# Reading a minibinder interface on an anti-sigma factor antagonist

An isoleucine on one helix of the target, an anti-sigma factor antagonist, sat cupped by side chains of the starting minibinder. Around it lay a largely helical site of hydrophobic and small residues, rimmed by lysines and arginines.

Target sequence: MDLTLATRDADGKTIVAVGGEIDVYTAPKLRDKITELVAAGVYDLVIDMEAVEFLDSTGLGVLVGGLKKVRAHDGSLHLVCTQDRLLKIFRITGLAKVFVIHQSADDALAAT

Starting binder sequence: MKLFTDEQLEELFKELEKYEGQPKEVGKKIIEFLARLRIKLNKEELKEAKEIIENMPEEDVKDFIDALLDEIEKNR

Here is the predicted structure of the unmutated complex.
Amino acid sequence: MDLTLATRDADGKTIVAVGGEIDVYTAPKLRDKITELVAAGVYDLVIDMEAVEFLDSTGLGVLVGGLKKVRAHDGSLHLVCTQDRLLKIFRITGLAKVFVIHQSADDALAAT
Amino acid sequence: MKLFTDEQLEELFKELEKYEGQPKEVGKKIIEFLARLRIKLNKEELKEAKEIIENMPEEDVKDFIDALLDEIEKNR
């Protein structure tokens, strides 16, 4: 049930690499990280989900809340996700239309 | 390109007014709207999407609704 978070800055964006399970027990850690970054003036985020093993409705809520938070500062929150099981969740909820989802961190950094 | 007619959007918002104060029901109606018009969901996928919304914390459901409605209105 561990969640790993690692951040790095690149090309004016901050990449948050998330690993493990994002659920009711771990989602607060990701929410706190996003809140911390926005409070520090970081408004262009990339959430790299390539190491995420599980995502539930609580985790989706954190991602949507994060998007709203950065957009309030004219920022952006993009995702990196190639896992079909997770992509299905975004598709069936309509969130695949809401989020910009990239195949790699390099693709996300090139987007502007 | 217009993905939704003004009539479709008016019908959506009129339907949503029936569920004022019930954010999870509002979210489910938005998904039904999208499934009918834009996202090709089978019956099991539609049920799964509704369960995701039902299990979402209510404070997050409001952000979810806002994000979807913003996207729908931008793509009119």

All structures and binding outcomes here were computed, and none was measured in the lab. Each trial was made on, and compared with, the best design up to that point, called the reference.

## The loop between helices 3 and 4 and its surroundings

Trial 1 changed binder Met56 to Arg. The methionine sat in the loop between helices 3 and 4, only grazing target Ser57, Leu60 and Gly61. The result was a large predicted loss. The variant could not be placed on the target with confidence, leaving no new contacts to read. A charged group was probably a poor match for the nonpolar surface formed by the leucine and glycine.

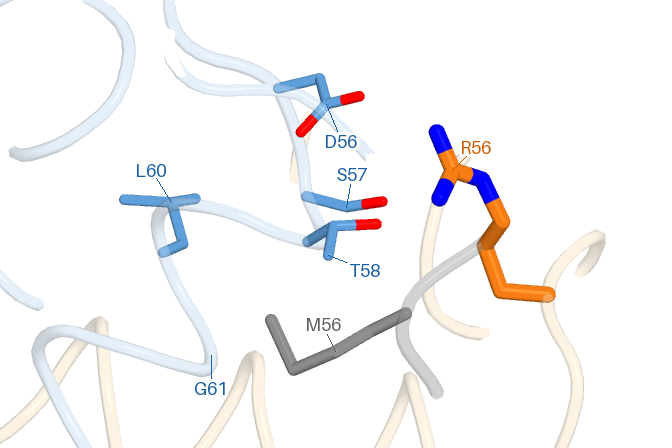
Binder Met56 to Arg, laid onto the reference pose near target Asp56, Ser57, Thr58, Leu60 and Gly61, with the old side chain gray, the new one orange and target residues blue. Each close-up shows one of several predicted models, with close polar atoms joined by dashes; the text counts only contacts that most of the models share.

Trial 2 changed binder Asp60 to Leu in helix 4, where the aspartate formed a salt bridge with target Arg31 and rested against Gly61. The prediction was essentially unchanged, and the starting design remained the reference. The leucine lay against target Thr58 and Gly61, while binder Met56 settled onto target Ser57 and Gly61 and gained a backbone hydrogen bond to that serine. These contacts may have offset the missing salt bridge.

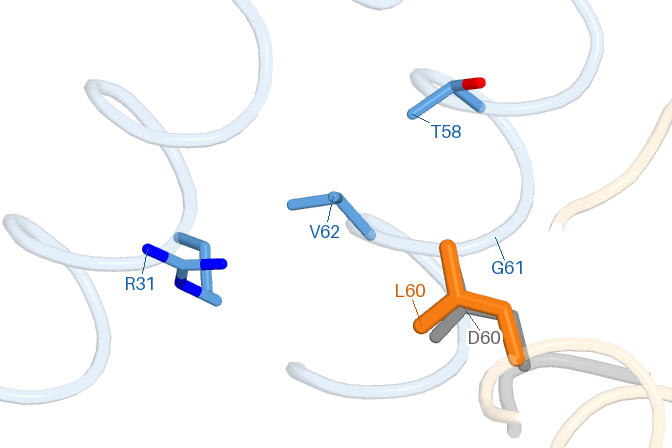
Binder Asp60 to Leu, with target Arg31, Thr58, Gly61 and Val62.

Trial 3 changed binder Met56 to Gln, again replacing the light contact with target Ser57, Leu60 and Gly61. A large predicted loss followed, with no reliable binding arrangement. Glutamine is neutral and about as long as methionine, so charge alone could not explain both results at this position. More likely, the spot needed a nonpolar side chain, either to cover the target or to hold the loop in shape.

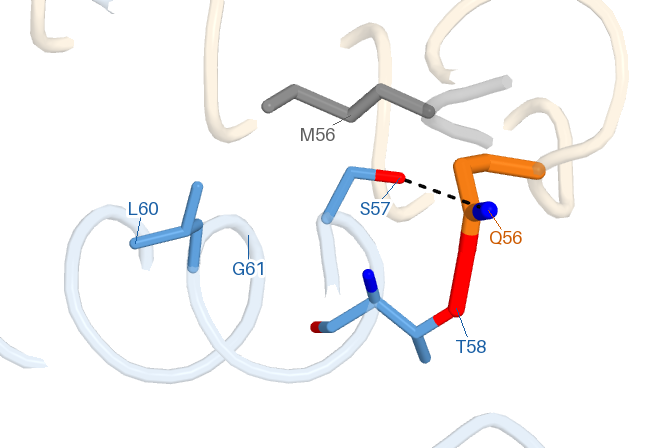
Binder Met56 to Gln, with target Ser57, Thr58, Leu60 and Gly61.

## The target's stretch from Lys88 to Val98

Trial 4 changed binder Ile31 to Arg in helix 2, where the isoleucine touched target Thr93. This gave a predicted loss. The new arginine found no lasting partner on the target. Elsewhere, binder Ile39 met target Lys97, binder Arg38 no longer held its like charge near that lysine, and binder Glu71 left target Val98. These shifts suggest that a long, charged residue disturbed the local packing.

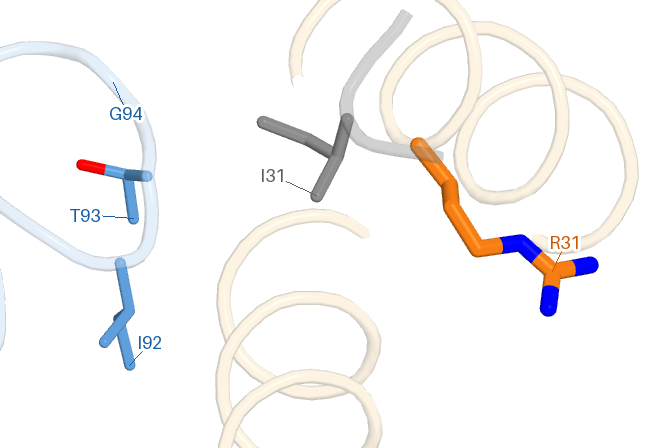
Binder Ile31 to Arg, with target Ile92, Thr93 and Gly94.

Trial 5 changed binder Glu71 to Phe in helix 4, where the glutamate lay against target Lys97 and Val98. It brought a predicted gain and became the reference. The ring kept only the Lys97 contact, and binder Asp70 gained a salt bridge with target Arg71. Binder Ile31 left target Thr93, and the charge of binder Arg38 was no longer close to target Lys97. The benefit may have come from these surrounding adjustments as much as from the ring itself.

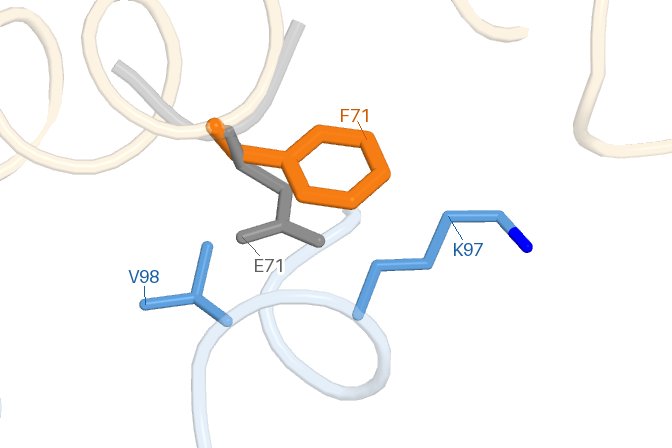
Binder Glu71 to Phe, with target Lys97 and Val98.

Trial 6 changed binder Glu48 to Phe in helix 3. The glutamate had formed a salt bridge with target Lys88 while leaning on Ile92. The outcome was a predicted loss. The phenylalanine still met target Ile92, and binder Ile31 returned to target Thr93, but the salt bridge was gone. Charge pairing apparently mattered more at this edge than extra hydrophobic bulk.

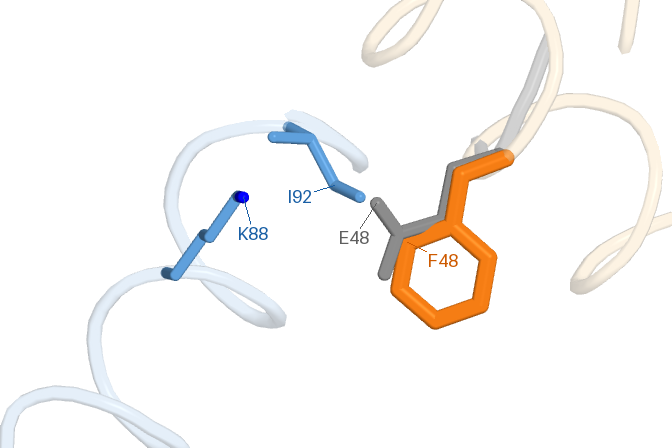
Binder Glu48 to Phe, with target Lys88 and Ile92.

Trial 7 changed binder Leu68 to Val in helix 4, where the leucine covered Gly94 in a target loop. There was no clear predicted change, so the leucine stayed. The shorter valine merely brushed target Leu95 and Val98, while binder Asp63 picked up a contact with target Val64. The position seemed to tolerate a smaller nonpolar residue.

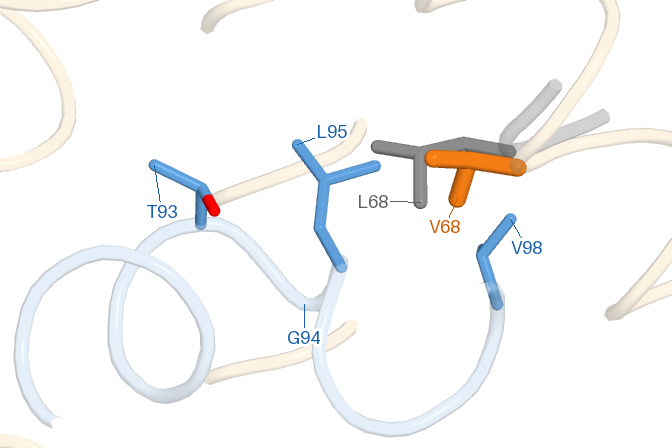
Binder Leu68 to Val, with target Thr93, Gly94, Leu95 and Val98.

## Across helices 3 and 4 and the adjoining loops

Trial 8 combined binder Met56 to Asn with Asp63 to Tyr. In the reference, the methionine touched target Leu60, while the aspartate, on helix 4, lay over target Gly65 and formed a salt bridge with Lys68. Together the mutations produced a large predicted loss, and no dependable complex emerged. The earlier polar replacements made position 56 the likelier cause, although removing the aspartate's charge could have contributed.

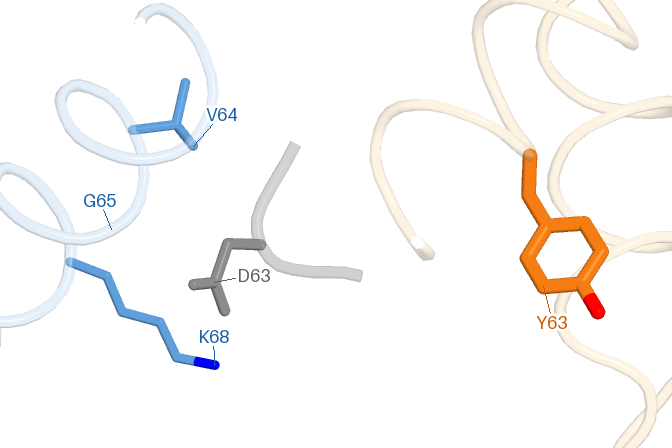
Binder Asp63 to Tyr, laid onto the reference pose, with target Val64, Gly65 and Lys68.

Trial 9 paired binder Asn55 to Glu with Leu68 to Asp. The asparagine, at the end of helix 3, made a backbone hydrogen bond to target Ser57, and the leucine covered target Gly94. The predicted loss was large. The glutamate preserved the hydrogen bond, whereas the aspartate only skimmed target Thr93, Gly94, Leu95 and Val98. Stripping water from a carboxylate beside this uncharged patch would be costly, which is a plausible explanation, but neither mutation was tested alone.

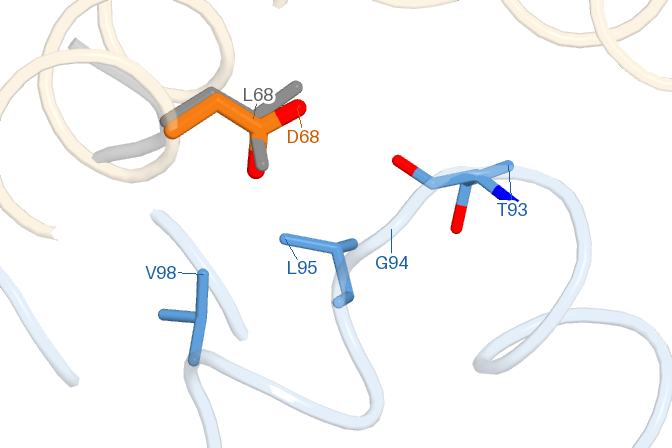
Binder Leu68 to Asp, with target Thr93, Gly94, Leu95 and Val98.

Trial 10 changed binder Asp60 to Leu and Phe71 to Asp, replacing the partner of target Arg31 and Gly61 and the ring against target Lys97. The prediction stayed about level, and neither mutation was kept. Binder Leu60 again met target Thr58 and Gly61, and the backbone hydrogen bond from binder Met56 to target Ser57 reappeared. Binder Asp71 touched target Lys97 and Val98. Binder Ile31 and Arg38 gained contacts with target Thr93 and Lys97 respectively, while binder Asp70 lost its bridge to target Arg71. The two mutations may have compensated for each other, but in this combination an aromatic ring at position 71 was evidently optional.

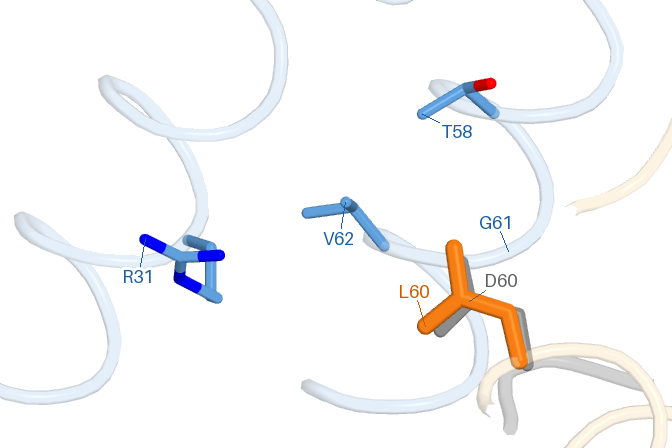
Binder Asp60 to Leu, with target Arg31, Thr58, Gly61 and Val62.

Trial 11 combined binder Ala49 to Gly with Phe64 to Tyr. The alanine on helix 3 touched target Ile92, and the phenylalanine on helix 4 sat against target Thr93 and Leu95. Neither a gain nor a loss was predicted, so the reference stood. The tyrosine kept the ring's contacts and added a hydrogen bond to the backbone of target Thr93, while the glycine hardly reached Ile92 and Thr93. Binder Ile31 regained target Thr93, but binder Glu48 left target Ile92, and binder Asp66 lost its bridge to target Lys68. Small benefits and costs may have cancelled.

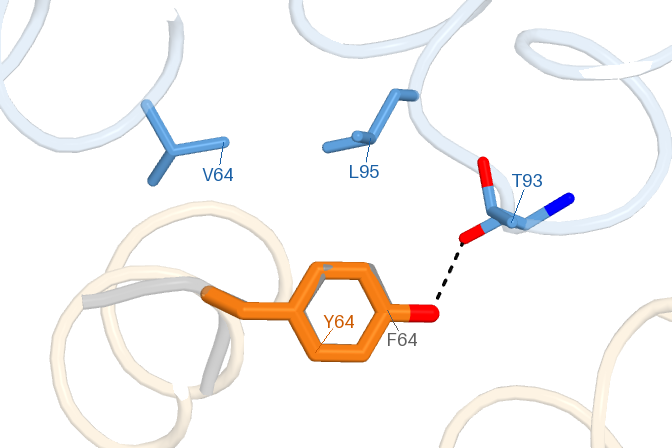
Binder Phe64 to Tyr, with target Val64, Thr93 and Leu95.

Trial 12 changed binder Lys40 to Gly in the loop before helix 3, where the lysine had only glancing contact with target Arg91. It made little predicted difference and was not carried forward. The glycine had no persistent target contact, and the lysine had probably contributed little.

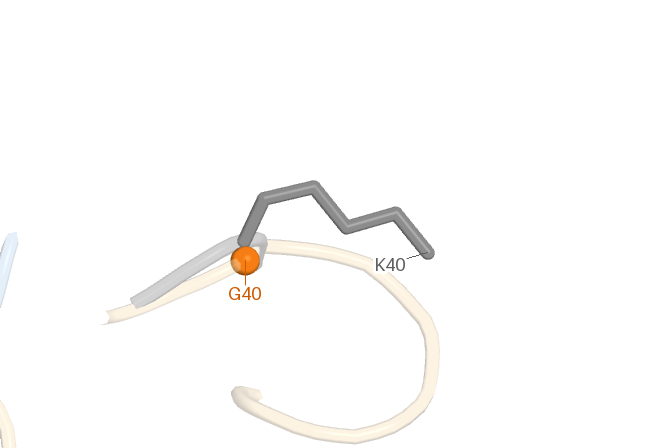
Binder Lys40 to Gly, with no target residue near enough to be drawn.

Trial 13 joined binder Phe64 to Tyr with Leu68 to Val, altering the ring on target Thr93 and Leu95 and the leucine over target Gly94. The variant was predicted to be on a par with the reference, which was retained. The tyrosine again kept the ring's contacts and bonded to the backbone of target Thr93, and the valine lightly touched target Leu95 and Val98. Since valine alone had been neutral, the extra hydrogen bond seemed to add little, perhaps because it only replaced bonds to water.

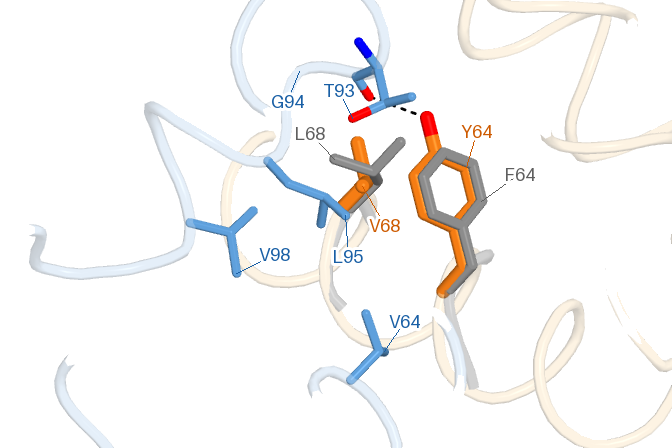
Binder Phe64 to Tyr and Leu68 to Val, with target Val64, Thr93, Gly94, Leu95 and Val98.

## Helix 4 against the target's Gly61 to Arg71 surface

Trial 14 changed binder Ala67 to Leu, where the alanine's methyl group scarcely reached target Val64 and Val98. A predicted gain made this the reference, now carrying both Leu67 and Phe71. The new leucine nestled against target Val64, Leu67, Arg71 and Val98, and binder Leu68 also reached target Val98. The backbone hydrogen bond to target Ser57 passed from binder Asn55 to Ile52, and binder Asp70 lost its bridge to target Arg71. The longer side chain most likely filled a hydrophobic space that alanine had left open.

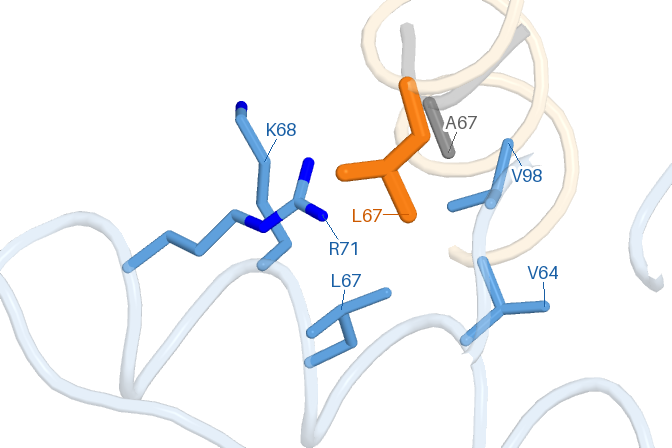
Binder Ala67 to Leu, with target Val64, Leu67, Lys68, Arg71 and Val98.

Trial 15 changed binder Asp60 to Phe, removing the aspartate that paired with target Arg31 and touched Gly61. The prediction hardly moved, and the aspartate was retained. The ring spread across target Gly61, Val62 and Gly65. Glycines leave a flat helix surface on which a ring can lie, so packing probably substituted for the salt bridge, much as with leucine.

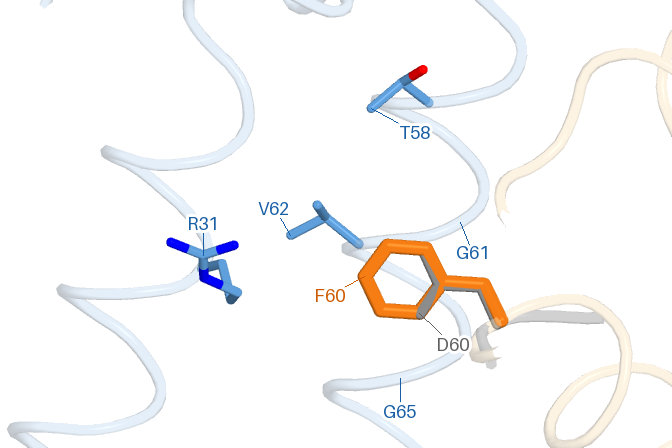
Binder Asp60 to Phe, with target Arg31, Thr58, Gly61, Val62 and Gly65.

## The binder's N-terminus and helix 1, behind the interface

Trial 16 changed binder Met1 to Ser at the N-terminus and Leu9 to Val in helix 1. Neither original residue was in sustained contact with the target. The pair gave a predicted gain and became the reference. The new residues had no steady target partners either, so the contacts did not explain the result, and neither mutation could be credited separately.

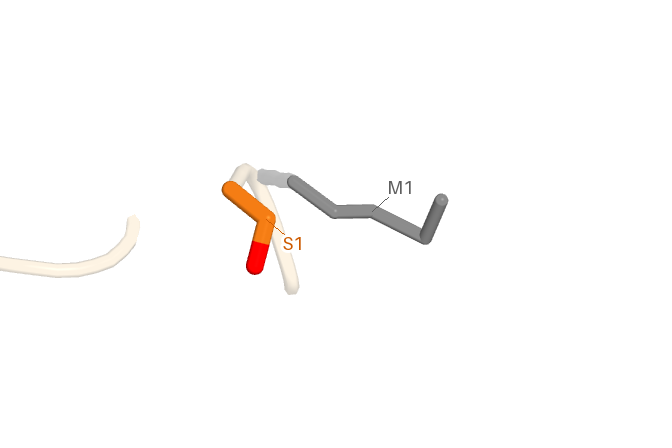
Binder Met1 to Ser, with no target residue near enough to be drawn.

## The whole interface

The best design came from trial 16 and carried Met1 to Ser, Leu9 to Val, Ala67 to Leu and Glu71 to Phe. It showed a large predicted gain over the start, and its interface was modelled with confidence.

Best binder sequence: SKLFTDEQVEELFKELEKYEGQPKEVGKKIIEFLARLRIKLNKEELKEAKEIIENMPEEDVKDFIDLLLDFIEKNR

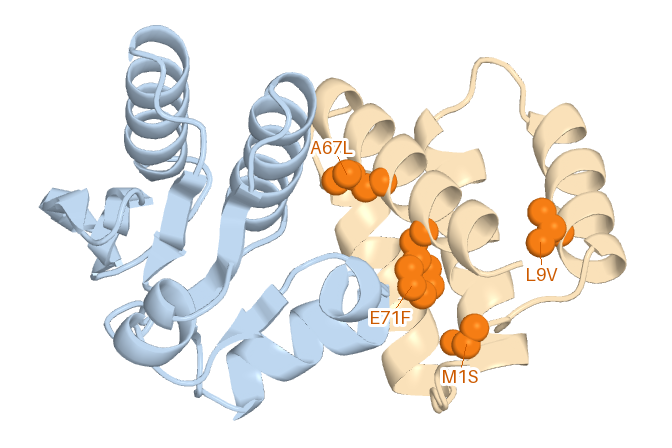
The whole final complex, with the target pale blue, the binder pale orange and the side chains that differ from the start as orange spheres.

Against this target, the predictions favored a nonpolar center. Binder Leu41 and Ala49 flanked target Ile92, and binder Ile52 and Phe64 covered target Thr93, with the ring also reaching Leu95. Binder Met56 lay over target Leu60 and Gly61. At binder position 67, leucine did better than alanine in the hollow beside target Leu67 and Val98, while binder position 68 accepted leucine or valine. Phenylalanine beat glutamate at binder position 71, although aspartate there kept pace when combined with Leu60.

Around the rim, the favored design answered positive charges with acids: binder Glu45 with target Arg91, binder Glu48 with target Lys88, and binder Asp63 and Asp66 with target Lys68. Glu48 had the most direct support, whereas binder Asp60 could trade its salt bridge for leucine or phenylalanine packing at no clear predicted cost.

The predictions argued against polar or charged replacements for binder Met56, however light its contacts looked, and against arginine at binder position 31 or phenylalanine at 48. An acid at binder position 68 was probably also worth avoiding, though that evidence came only from a paired mutation.